The starting design is an 88-residue minibinder that lays a four-stranded sheet and a loop against its target, a HEPN domain-containing protein from Nitrospirota.

Target sequence: MTDGISQKDVHHALEILGLTLPVTSEDLERAKRVQLYTWNPARYANLTNHPTQYMQAYKKAEEMTRTIEAAYALLRAVLVPDTEG

Starting design: MKARINFKKYVIDIEYDEKDRLFLVGVWDKENIVEPAGVITFEVLNIPPEDVVEEVRKRKDKLKGVPYSEVPSIMKIIESAVRELLSQ

Co-folded model of the target and the binder:
Amino acid sequence: MTDGISQKDVHHALEILGLTLPVTSEDLERAKRVQLYTWNPARYANLTNHPTQYMQAYKKAEEMTRTIEAAYALLRAVLVPDTEG
Amino acid sequence: MKARINFKKYVIDIEYDEKDRLFLVGVWDKENIVEPAGVITFEVLNIPPEDVVEEVRKRKDKLKGVPYSEVPSIMKIIESAVRELLSQ
Repeated sequence: MTDGISQKDVHHALEILGLTLPVTSEDLERAKRVQLYTWNPARYANLTNHPTQYMQAYKKAEEMTRTIEAAYALLRAVLVPDTEG
Repeated sequence: MKARINFKKYVIDIEYDEKDRLFLVGVWDKENIVEPAGVITFEVLNIPPEDVVEEVRKRKDKLKGVPYSEVPSIMKIIESAVRELLSQ
């Protein structure tokens, strides 16, 4: 259902995933993999000896991961409506 | 495959996930690792090593947290490290 999803929401999600229209299903899947690899929270282990910076960076990476997955889910629903059903 | 380089206040990570064919160059300012100084990530699909270096070079504008005057030095280090990593 796309009635509650605005053009601004779509453009924001595209920006999060680094995509421009037109977007294929393969483009969307690749963008998700690339962005999740970029923000992998485990990468921050051993970047710093400062516990507070580590915790903040790890939480930022987790926040980015949730943001990426939400953007993916939105675009999957709007731009690639064919489901596996 | 991974490499980590310390240069001045920066930590530069280079990672290649062979299984998922994902390549990453990350630059962190040791004084503020919460916001990376820049991250270059892309999918590698049977690209020769010299073409991977060129793909990294094309994306140097992703290093927005690196002062303009330092970008050439950091890019030289990155390109050299990428070549070394992929020659293994």

The sheet covers the target's helical surface around Val34, Tyr37, Thr38 and Arg43, while the loop reaches target Gln53, Ala57 and Lys60. All structures and outcomes here are computed predictions, unverified by measurement. Each variant is made from the baseline, the best design so far. Changed residues always belong to the binder.

## Variant 1: position 33

Loop residue Ile33 rests against target Thr48, Gln53 and Ala57, with a backbone hydrogen bond to Gln53. Would you keep or drop a variant with threonine in its place?

Prediction: Drop it; binding suffers. No reliable pose emerges. Threonine is smaller and more polar, and probably fills this spot less well.

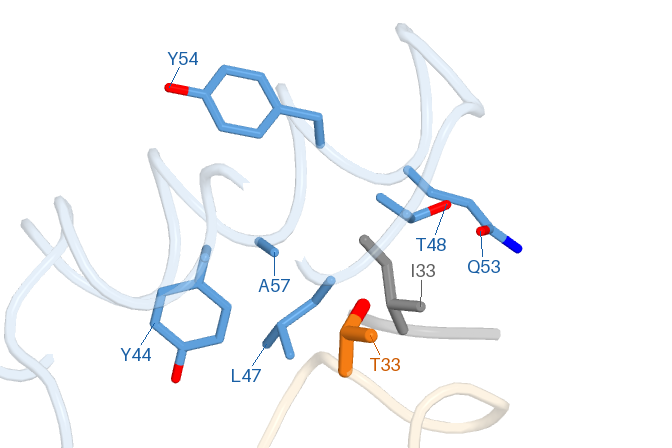
Threonine replacing Ile33 near target Thr48, Gln53 and Ala57, with the old side chain gray, the new orange and target residues blue. Each close-up shows one of several predicted models, with close polar atoms joined by dashes; only those that persist from model to model count as bonds in the text.

## Variant 2: positions 23, 28, 33

Phe23 grazes target Tyr37, Trp28 lies against target Arg43, Tyr44 and Leu47, and Ile33 sits as before. Estimate the effect of tryptophan in place of Phe23, tyrosine in place of Trp28 and aspartate in place of Ile33.

Prediction: Likely impairs binding. The placement becomes uncertain. A charge at the nonpolar position 33 is a plausible cause, though untested alone.

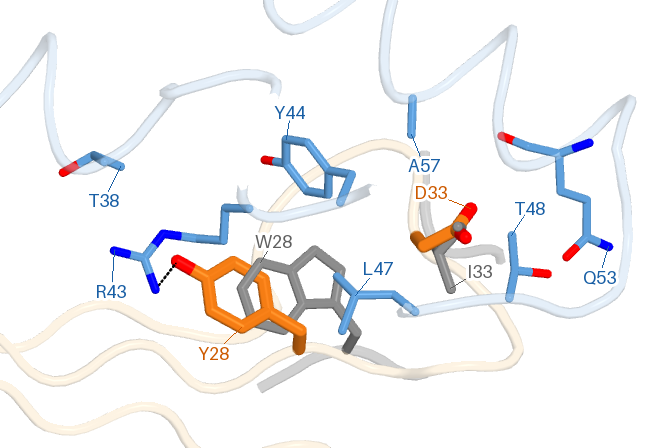
Aspartate at 33 and tyrosine at 28 near target Tyr44, Leu47 and Gln53.

## Variant 3: position 24

Leu24, on strand 3, touches target Tyr37 and Arg43. What does methionine in its place do to affinity?

Prediction: Nothing meaningful; the baseline stays. Met24 meets target Val34 and Tyr37, while the salt bridge to target Arg43 passes from binder Glu15 to Asp13. These exchanges may roughly cancel.

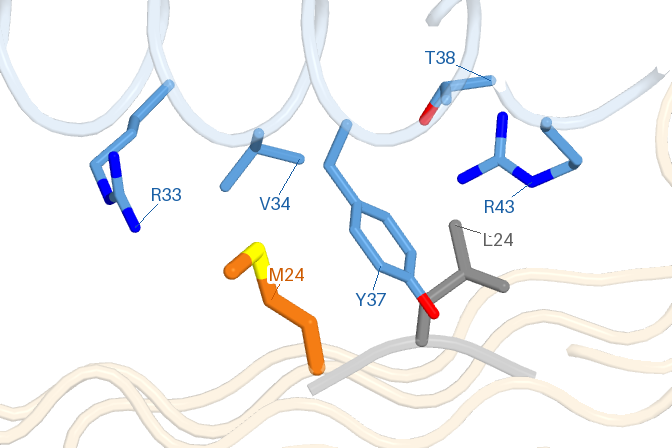
Methionine replacing Leu24 near target Val34, Tyr37 and Arg43.

## Variant 4: position 36

Loop residue Pro36 leans on target Trp39. Is isoleucine in its place a gain-of-affinity substitution?

Prediction: No, it reduces affinity. Ile36 still touches the tryptophan, but binder Asp17 and Leu22 lose target Tyr37 as contacts rearrange. Proline's rigid ring may help set the loop's shape.

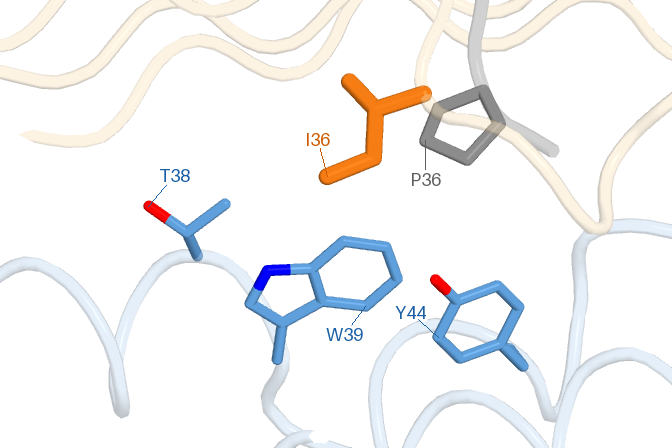
Isoleucine replacing Pro36 beside target Trp39.

## Variant 5: positions 15, 33

Glu15 hydrogen-bonds to target Tyr37 and pairs with target Arg43; Ile33 contacts target Thr48, Gln53 and Ala57. Would you keep leucine in place of Glu15 with alanine in place of Ile33?

Prediction: Drop them; binding suffers. The model finds no dependable arrangement. Losing either the charge or the nonpolar bulk could be responsible.

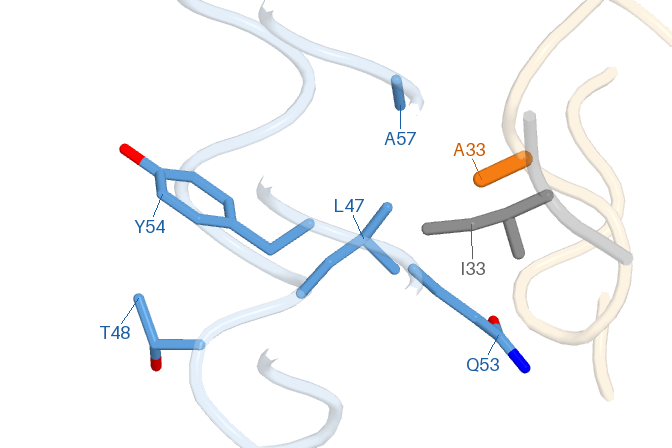
Alanine replacing Ile33 near target Thr48, Gln53 and Ala57.

## Variant 6: position 28

Trp28 meets target Arg43, Tyr44 and Leu47. Estimate whether tyrosine in its place, on its own, improves, impairs or maintains binding.

Prediction: Likely improves, and this becomes the baseline. Tyr28 keeps only target Leu47, but binder Glu15 now packs against target Arg43, and binder Val34 against target Lys60. The smaller ring may let its neighbors settle closer, which suggests the other changes caused variant 2's setback.

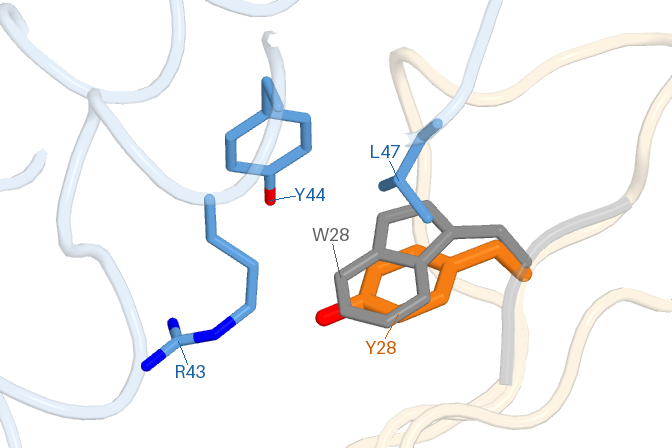
Tyrosine replacing Trp28 near target Arg43, Tyr44 and Leu47.

## Variant 7: positions 23, 39, 41

Phe23 brushes target Tyr37, and Val39 touches target Thr38. Thr41 hydrogen-bonds to that threonine and contacts target Val34 and Tyr37. What do aspartate in place of Phe23, threonine in place of Val39 and serine in place of Thr41 do to affinity?

Prediction: They lower it sharply. No convincing pose remains. All three reduce nonpolar surface, which may undermine both the fold and the interface.

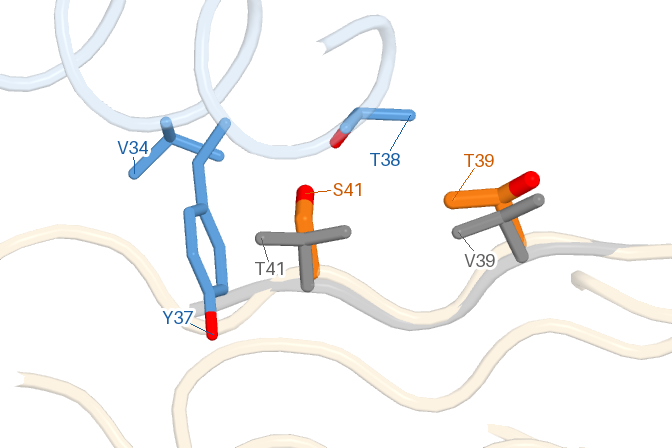
Serine at 41 and threonine at 39, overlaid on the baseline pose near target Val34, Tyr37 and Thr38.

## Variant 8: position 16

Tyr16, on strand 2, only skims target Tyr37. Is methionine in its place a gain-of-affinity substitution?

Prediction: No, affinity is about unchanged, and the baseline stays. Met16 is equally peripheral, so this side chain probably contributes little to the interface.

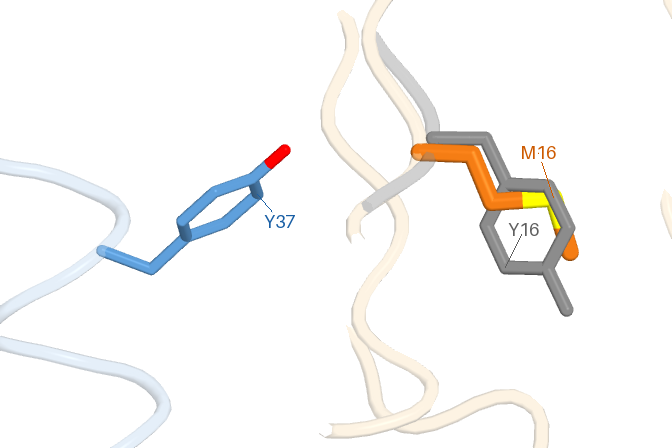
Methionine replacing Tyr16 near target Tyr37.

## Variant 9: positions 11, 22, 35

Val11 grazes target Leu47, Leu22 sits against target Val34 and Tyr37, and Glu35 pairs with target Lys60. Would you keep alanine in place of Val11, tryptophan in place of Leu22 and aspartate in place of Glu35?

Prediction: Drop them; binding suffers badly. The binder cannot be placed with confidence. Tryptophan may crowd the helix, and the shorter aspartate may miss the lysine.

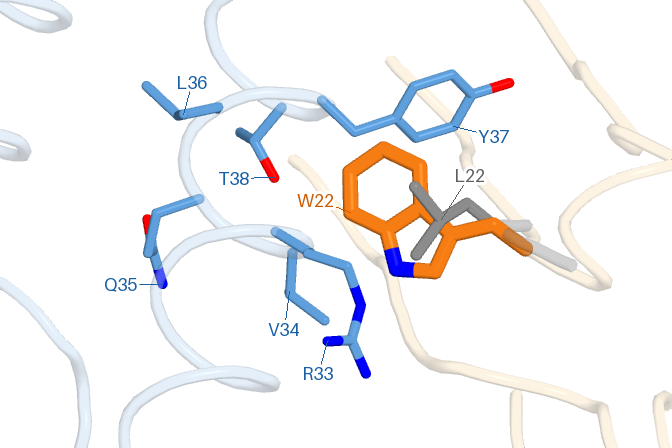
Tryptophan replacing Leu22, overlaid on the baseline pose near target Arg33, Val34 and Tyr37.

## Variant 10: positions 22, 41

Leu22 and Thr41 both contact target Val34 and Tyr37, and Thr41 hydrogen-bonds to target Thr38. Estimate the effect of tyrosine in place of Leu22 and valine in place of Thr41.

Prediction: Likely impairs binding greatly. Tyr22 adds a hydrogen bond to target Arg33, but Val41 retains only target Val34. The missing threonine hydroxyl or the bulkier ring could outweigh the new bond.

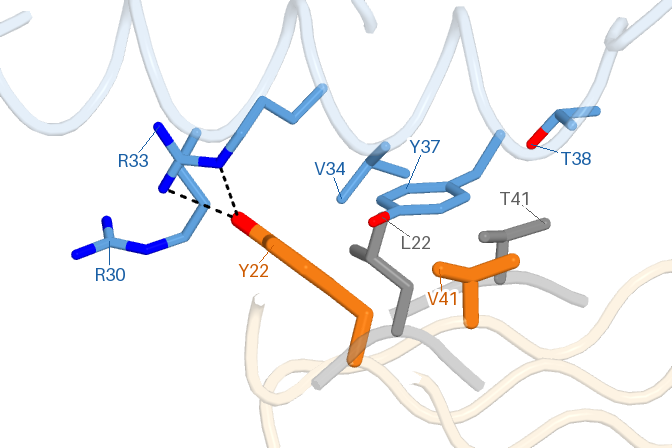
Tyrosine at 22 and valine at 41 near target Arg33, Val34, Tyr37 and Thr38.

## Variant 11: positions 4, 31

Arg4, on strand 1, touches target Asn46 and hydrogen-bonds to its backbone; loop residue Glu31 brushes target Gln53. What do leucine in place of Arg4 and alanine in place of Glu31 do to affinity?

Prediction: They raise it, and both carry forward. Neither new residue makes much contact, but binder Asp13 gains a salt bridge to target Arg43, and Leu22 reaches target Arg33. Removing Arg4's charge may free the aspartate, though neither change is isolated.

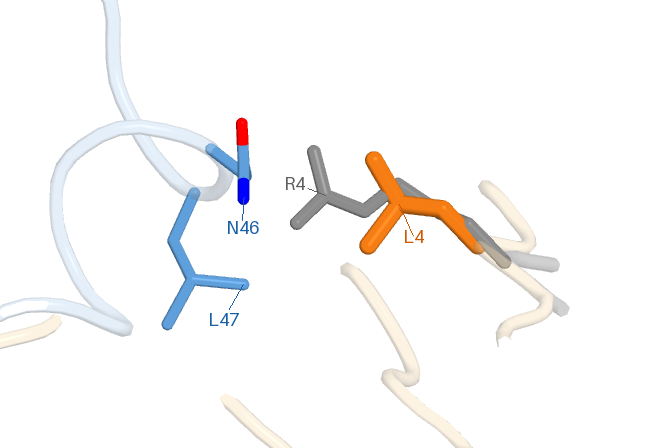
Leucine replacing Arg4 near target Asn46 and Leu47.

## Variant 12: position 31

Ala31 makes only glancing contact with target Gln53. Is histidine in its place a gain-of-affinity substitution?

Prediction: No, affinity holds about steady, and alanine stays. His31 remains just as marginal, probably because this position lies at the interface's edge.

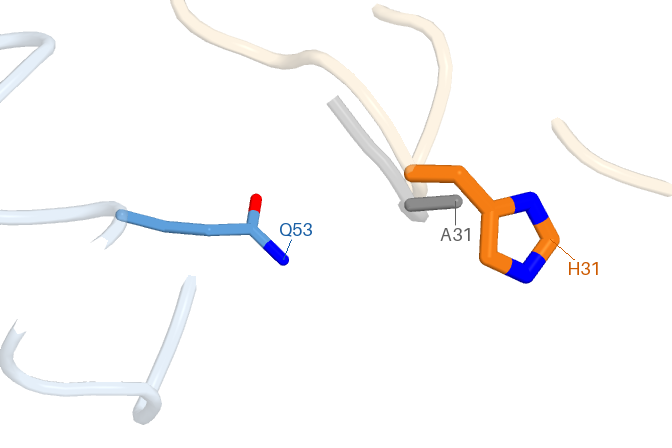
Histidine replacing Ala31 near target Gln53.

## Variant 13: positions 24, 28, 39

Leu24 contacts target Tyr37 and Arg43, Tyr28 target Leu47, and Val39 target Thr38. Would you keep phenylalanine in place of both Leu24 and Tyr28, with glutamine in place of Val39?

Prediction: Keep them; binding improves, giving a new baseline. Each holds its partners and extends its reach: Phe24 to target Thr38, Phe28 to target Tyr44, and Gln39 to target Trp39. Binder Val34 also gains a backbone hydrogen bond to target Lys60. Fuller packing probably explains the shared gain.

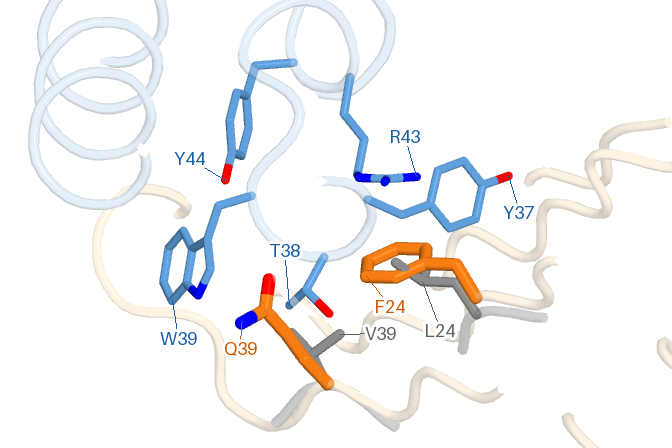
Phenylalanine at 24 and glutamine at 39 near target Tyr37, Thr38, Trp39 and Arg43.

## Variant 14: positions 22, 34

Leu22 lies against target Val34 and Tyr37, while the binder's own Val34 meets target Gln56, Ala57 and Lys60. Estimate the effect of asparagine in place of Leu22 and isoleucine in place of Val34.

Prediction: Likely impairs binding severely. Ile34 preserves its contacts, but Asn22 loses the target valine. A polar amide on this nonpolar patch is the likelier cause.

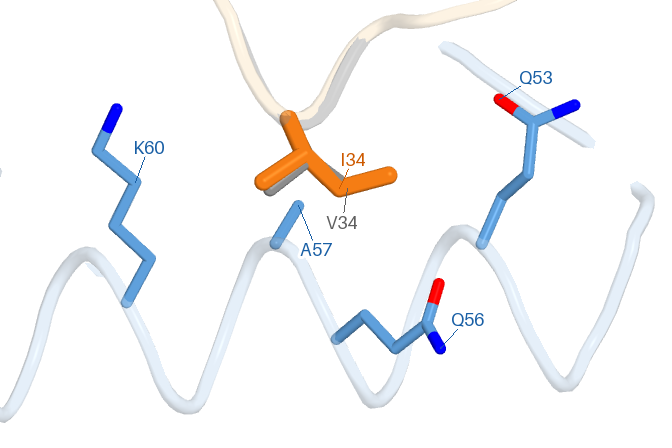
Isoleucine replacing binder Val34 near target Gln56, Ala57 and Lys60.

## Variant 15: positions 31, 34, 36

Ala31 skims target Gln53, Val34 holds target Gln56, Ala57 and Lys60, and Pro36 touches target Trp39. What do histidine in place of Ala31, leucine in place of Val34 and tyrosine in place of Pro36 do to affinity?

Prediction: They lower it steeply. His31 takes over binder Lys30's backbone bond to target Gln53, but the hydrogen bond and salt bridge to target Lys60 disappear. Histidine alone was neutral earlier, so the other larger side chains may be distorting the loop.

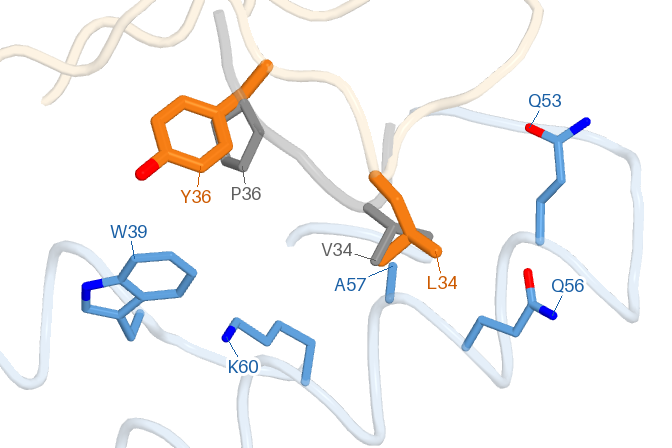
Leucine at 34 and tyrosine at 36 near target Trp39, Ala57 and Lys60.

## Variant 16: positions 24, 41

Phe24 nestles among target Tyr37, Thr38 and Arg43, and Thr41 hydrogen-bonds to target Thr38. Is tyrosine in place of Phe24, with valine in place of Thr41, a gain-of-affinity pair?

Prediction: No, it greatly reduces affinity. No trustworthy pose results. The recurrence of valine from variant 10 casts suspicion on losing Thr41, although tyrosine's hydroxyl may also fit poorly.

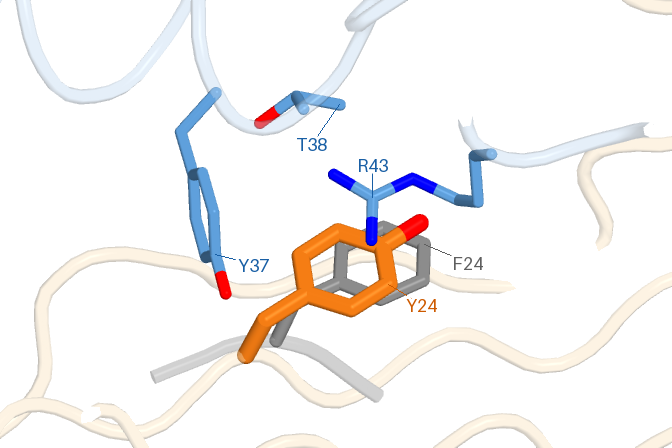
Tyrosine replacing Phe24, overlaid on the baseline pose near target Tyr37, Thr38 and Arg43.

## Variant 17: positions 15, 30, 43

Glu15 pairs with target Arg43, Lys30's backbone bonds to target Gln53, and Glu43 pairs with target Arg30 and Arg33. Would you keep tryptophan in place of Glu15, histidine in place of Lys30 and glutamine in place of Glu43?

Prediction: Drop them; binding suffers. Trp15 packs against target Tyr37, Ala42 and Arg43, but the salt bridges to all these arginines vanish, as does position 30's bond. The added packing apparently cannot repay those losses.

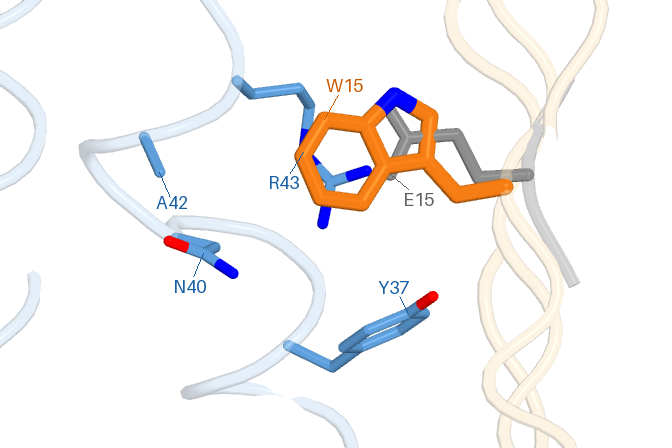
Tryptophan replacing Glu15 near target Tyr37, Ala42 and Arg43.

## What the target wants

The best design is variant 13, carrying Leu4, Phe24, Phe28, Ala31 and Gln39. It has a confidently modelled interface and is predicted to bind far better than the start.

Final design: MKALINFKKYVIDIEYDEKDRLFFVGVFDKANIVEPAGQITFEVLNIPPEDVVEEVRKRKDKLKGVPYSEVPSIMKIIESAVRELLSQ

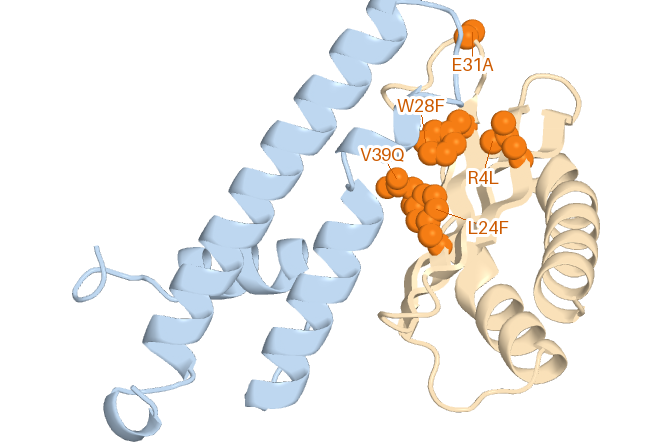
The final complex, with the target pale blue, the binder pale orange and side chains that differ from the start as orange spheres.

The predictions favor a largely nonpolar center: binder Leu22 and Phe24 around target Tyr37, Phe28 against target Tyr44 and Leu47, and Thr41 offering its hydroxyl to target Thr38. In the loop they favor Ile33 and Val34 against target Ala57, and Pro36 beside target Trp39, which binder Gln39 also reaches. Acidic side chains suit the basic rim: binder Asp13 and Glu15 for target Arg43, Glu35 for target Lys60, and Glu43 for target Arg30 and Arg33.

Positions 16 and 31 appear tolerant. The predictions discourage smaller or polar residues at 33, replacing Pro36, moving 22 away from leucine, replacing Thr41 and neutralizing the rim's acids, though the last three lessons rest on combined changes.